# A nanobody against a Micrococcaceae M1 family aminopeptidase

The target is an M1 family aminopeptidase from Micrococcaceae, possibly a single domain: MWLNEGWATYVEWLWAEHQGKATVAKQFTETVAELDGKNLWALDISNPGRDNLFAEQVYRRGAATLHALRARIGDAAFFAGAAEWLDRYANSSATTGDFEAVMEEASGQQLDAFFNDWLRKGDRPAMP

The starting nanobody, numbered sequentially rather than by an antibody scheme: QVQLVESGGGLVQAGGSLRLSCAASGRTRNILLMGWFRQAPGKERESVAAITWSGDRTHYADSVKGRFTISRDNSKNTVYLQMNSLKPEDTAVYYCAALVLDLNNGFILYDYWGQGTQVTVSS

All structures and binding outcomes here are computed predictions, and none comes from an experiment.

## The surface around target Val11, Trp15 and His18

The first mutant, L32N/L99I/Y110H, ranks far worse than the starting design. Originally, Leu32 in CDR1 rests on target Val11, while in CDR3 Leu99 lies against target Leu14, Trp15 and His18, and Tyr110 grazes that histidine. The mutant cannot be placed reliably. A polar amide beside the valine or a differently branched side chain at 99 could spoil the fit, but their effects cannot be separated.

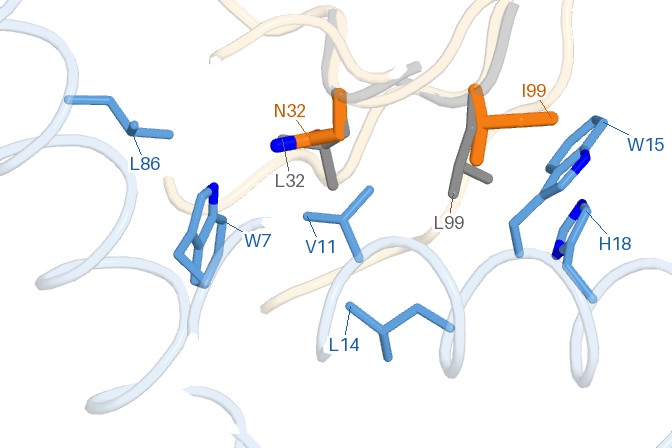
L99I and L32N on the earlier pose near target Val11, Leu14, Trp15 and His18, with old side chains gray, new ones orange and target residues blue. Dashes in these pictures mark polar contacts in a single prediction; some don't hold up in repeat predictions, and the text doesn't count them.

L33N, a single edit in CDR1, also ranks far worse. Leu33 covers target Val11 and Trp15, and with asparagine there the model finds no dependable pose. An amide is costly to take out of water, and this greasy patch probably offers little in return.

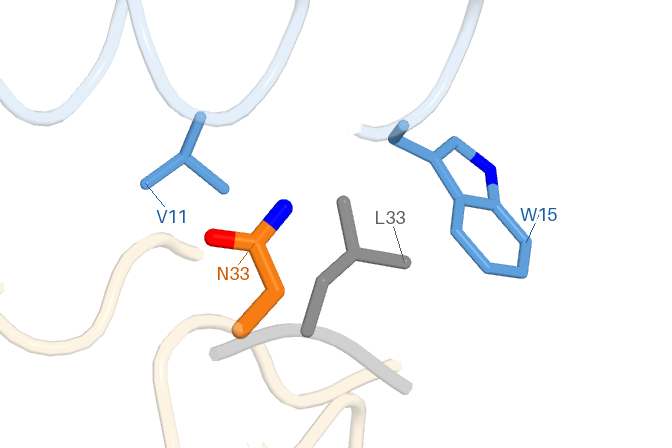
L33N beside target Val11 and Trp15.

With D111L in CDR3, the nanobody ranks worse. Asp111 leans on target His18 and hydrogen-bonds to it, which a leucine side chain cannot do. Losing that bond may matter here, although the mutant's placement is too uncertain to show what the leucine does.

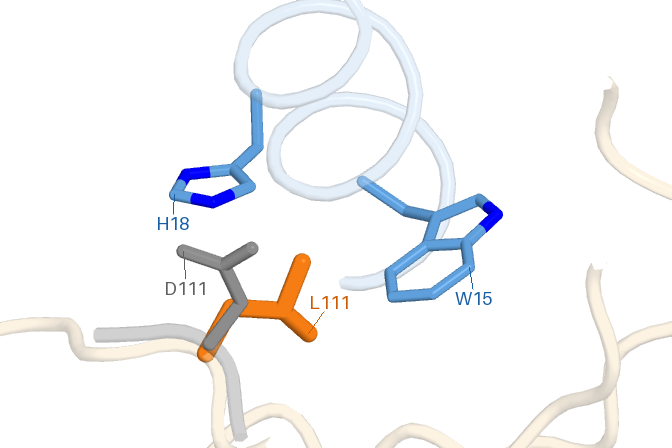
D111L beside target Trp15 and His18.

## Target Glu12 and the helix carrying Phe79

The H59R/L101V mutant ranks far worse, so the starting sequence remains the working design. His59 in CDR2 hydrogen-bonds to target Glu12, and Leu101 in CDR3 reaches target Phe79 and Ala83. No trustworthy pose emerges for the mutant. Arginine suits the glutamate in charge but may be too long, or valine may fall short of the helix.

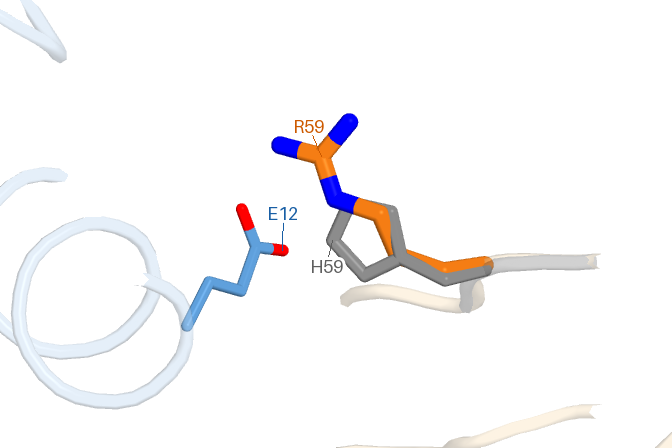
H59R laid onto the earlier pose, with target Glu12.

I108Y, in CDR3, ranks far better and becomes the working design. Ile108 has no consistent partner, whereas the tyrosine lies against target Asp75, Ala76 and Phe79. Its neighbours adjust too: Leu101 gains target Ala82, and Leu103 gains target Phe79 and Ala80 as binder Phe107 leaves that alanine. The small alanines probably leave an open face on this helix that a broad ring can cover.

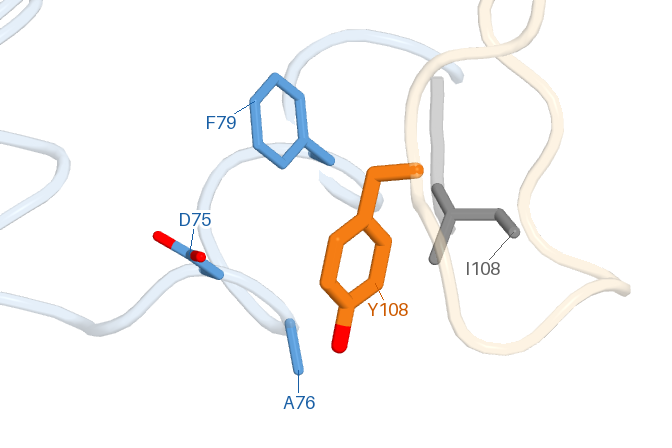
I108Y with target Asp75, Ala76 and Phe79.

## Along the target from Glu5 to His18

Made again with Tyr108 in place, D111L ranks about the same as the working design and is not kept. The leucine gives up the hydrogen bond but touches target Trp15 as well as His18. Elsewhere, framework Phe37 loses target Gln19, Leu99 loses target Leu14, and Leu109 loses target Phe79. Gains and losses seem to cancel, and Tyr108 may make the hydrogen bond easier to spare.

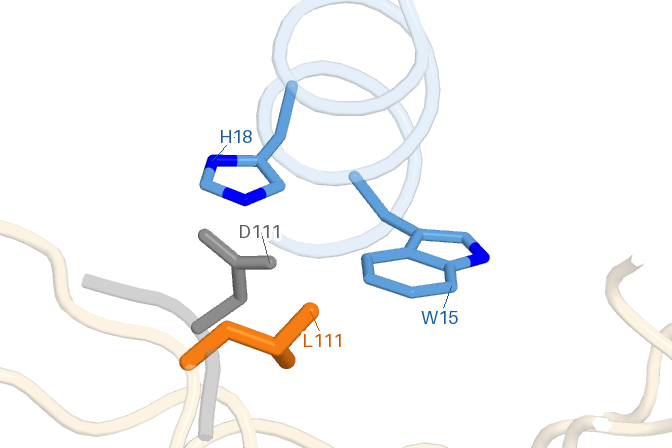
D111L with target Trp15 and His18.

R57W/L101W/Y108R ranks far worse. In the working design, Arg57 of CDR2 forms salt bridges with target Glu5 and Glu12, hydrogen-bonds to the target's Thr9 and Glu5 backbone, and rests on its Ala8. Tryptophan cannot replace that charge. The other edits put a bulky ring and a charged group where Leu101 and Tyr108 meet target Phe79. The mutant has no reliable pose, and any of these edits could be responsible.

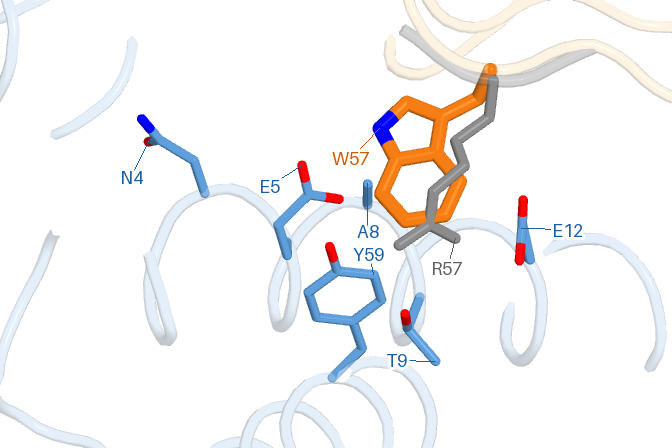
R57W laid onto the earlier pose, near target Glu5, Ala8, Thr9 and Glu12.

Combining L33F/L99I gives a mutant that ranks far worse. Phe33 keeps the leucine's contacts with target Val11 and Trp15, while Ile99 holds target Trp15 and His18 but loses Leu14. Binder Phe37 and Leu109 also slip off target Gln19 and Phe79, respectively. The contacts do not explain so large a drop, since the repeat of D111L tolerates the same losses. Isoleucine's branch near the backbone may fit poorly at 99, but L99I is never tested alone.

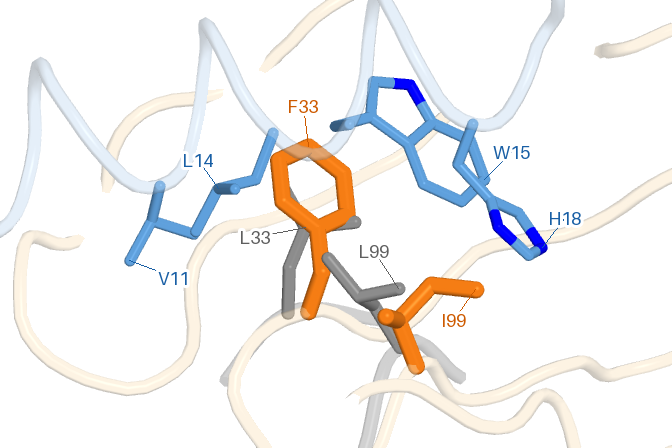
L99I and L33F with target Val11, Leu14, Trp15 and His18.

## The region around target Trp7 and Asp87

R29S in CDR1 leaves the ranking essentially unchanged, and the working design keeps its arginine. Arg29 makes a salt bridge with target Asp87, whereas serine only brushes that residue and target Leu86. This ion pair apparently contributes little, as is common when water competes for the charges.

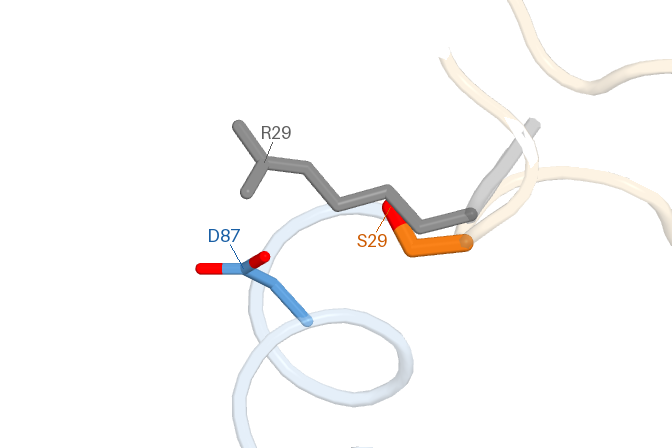
R29S beside target Asp87.

The N30R/S54I mutant ranks better, and both edits are carried forward. Neither original residue has a stable contact with the target. Now Arg30 in CDR1 lies on target Ala83 and forms a salt bridge with Asp87, while Ile54 in CDR2 settles among target Asn4, Trp7, Trp85 and Leu86. Binder Thr52 also picks up target Val11. Each new side chain suits its surroundings, a cation by an acid and a hydrocarbon by aromatic rings, so either or both may account for the gain.

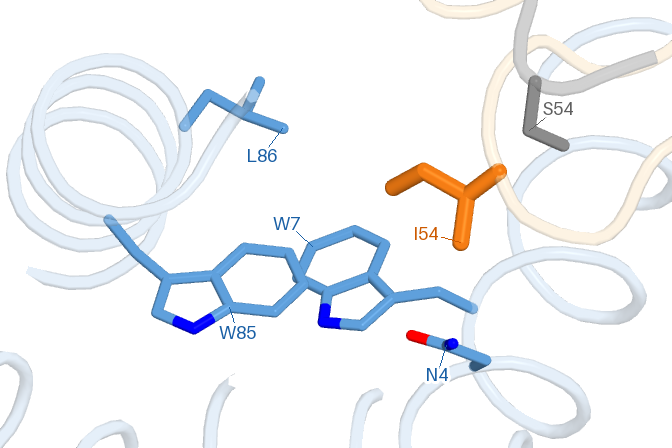
S54I among target Asn4, Trp7, Trp85 and Leu86.

## The helical face around target Glu12 and Trp15

T52I/L99F/D111L ranks better and becomes the working design. In CDR2, Ile52 retains the threonine's contacts with target Ala8 and Val11 and extends to Glu12. Phe99 covers target Leu14, Trp15 and His18 just as leucine does, and position 111 trades its hydrogen bond to His18 for contact with Trp15.

Around them, Arg29 gains contact with target Asp87 and His59 regains its hydrogen bond to target Glu12. Arg57 lies less closely against that glutamate, and Leu33 leaves target Val11. Fuller nonpolar coverage of the helix is a plausible reason for the improvement, though no single edit can be credited.

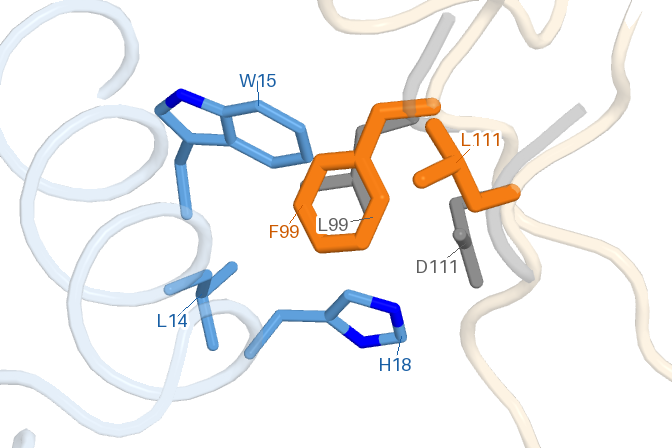
L99F and D111L against target Leu14, Trp15 and His18.

With F99V alone, the design ranks worse. Valine still touches target Trp15 but reaches neither Leu14 nor His18. Binder Leu109 loses target Phe79, and Arg57 settles back against target Glu12. Position 99 therefore seems to need enough reach to span the patch, which leucine and phenylalanine have and the beta-branched residues lack.

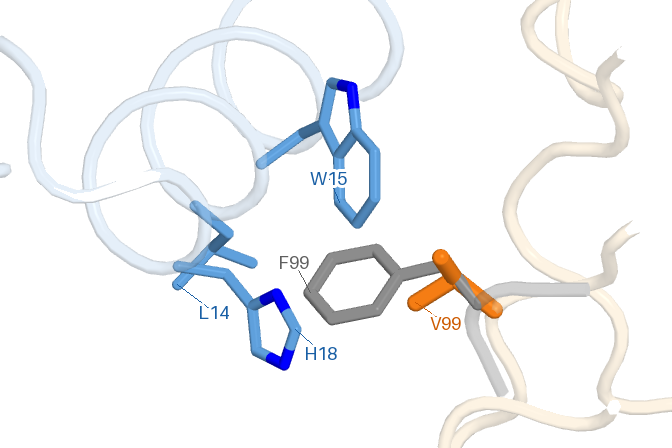
F99V with target Leu14, Trp15 and His18.

H59N ranks level with the working design and is not adopted. The shorter asparagine loses the hydrogen bond to target Glu12 and finds no other lasting partner, while Leu33 recovers target Val11. The bond looks dispensable, perhaps because Arg57 already pairs with the same glutamate.

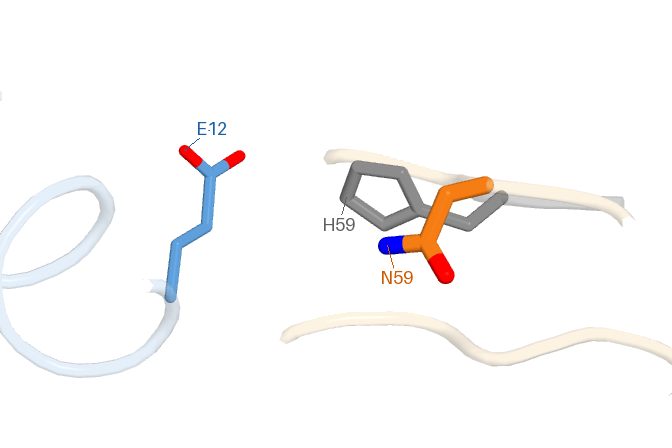
H59N near target Glu12.

## The target's acidic patch and Phe79 face

For R57L/Y108K, the ranking is far worse. Leu57 keeps only target Ala8, giving up the salt bridges to Glu5 and Glu12 along with the arginine's hydrogen bonds. Lys108 makes no persistent contact where tyrosine covers target Asp75, Ala76 and Phe79. Binder Phe107 gains target Ala76, but Leu109 loses Phe79. Both charge pairing and ring packing are removed, so their shares of the damage are unknown.

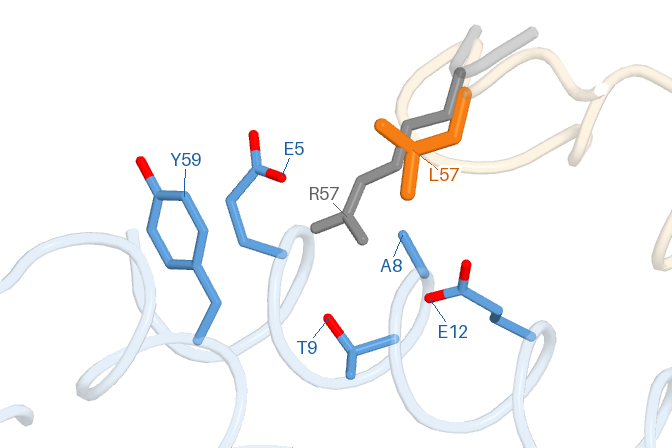
R57L with target Glu5, Ala8, Thr9 and Glu12.

The L33W/L101M mutant ranks about the same, and the working design stands. Trp33 meets target Trp15 as leucine does. The flexible Met101 keeps target Phe79, Ala82 and Ala83 and stretches to Trp7 and Leu86. Binder Arg29 gains target Ala90, while Leu109 loses target Phe79. Touching more residues does not necessarily improve predicted binding. The tolerance of tryptophan also suggests that bulk at 33 is not enough to explain the L33F/L99I result.

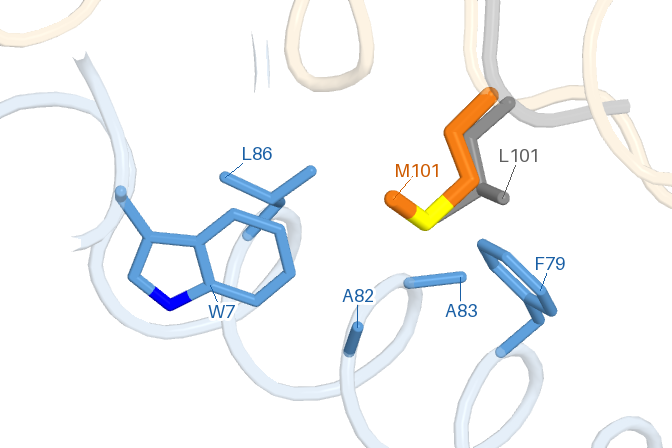
L101M among target Trp7, Phe79, Ala82, Ala83 and Leu86.

## The whole interface

The best design carries N30R/T52I/S54I/L99F/I108Y/D111L, ranks far better than the start and has a confidently predicted interface.

Its sequence is: QVQLVESGGGLVQAGGSLRLSCAASGRTRRILLMGWFRQAPGKERESVAAIIWIGDRTHYADSVKGRFTISRDNSKNTVYLQMNSLKPEDTAVYYCAAFVLDLNNGFYLYLYWGQGTQVTVSS

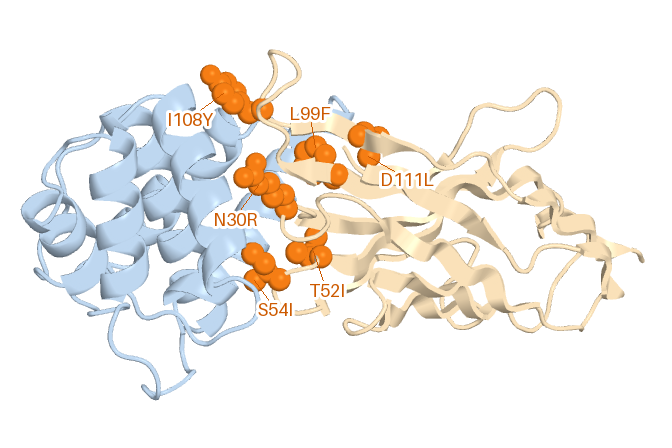
The final complex, with the target pale blue, the binder pale orange and side chains that differ from the start as orange spheres.

The predictions favor a binder that covers the target's helices with nonpolar side chains and meets nearby acids with arginine. The clearest gain comes from tyrosine at binder position 108, which joins Leu101, Leu103 and Leu109 around target Phe79. Around target Trp15, they favor a hydrophobic residue at binder position 33 and a far-reaching one, such as phenylalanine, at 99. Isoleucines at 52 and 54, Arg30 facing target Asp87, and Arg57 between target Glu5 and Glu12 also appear favorable, though that evidence comes from combined edits.

Binder positions 29 and 59 tolerate smaller polar residues, and 111 accepts leucine once Tyr108 is present. The predictions argue against asparagine at 33 and valine at 99 and, less directly, against asparagine at 32, isoleucine at 99, a positive charge at 108 or the loss of one at 57.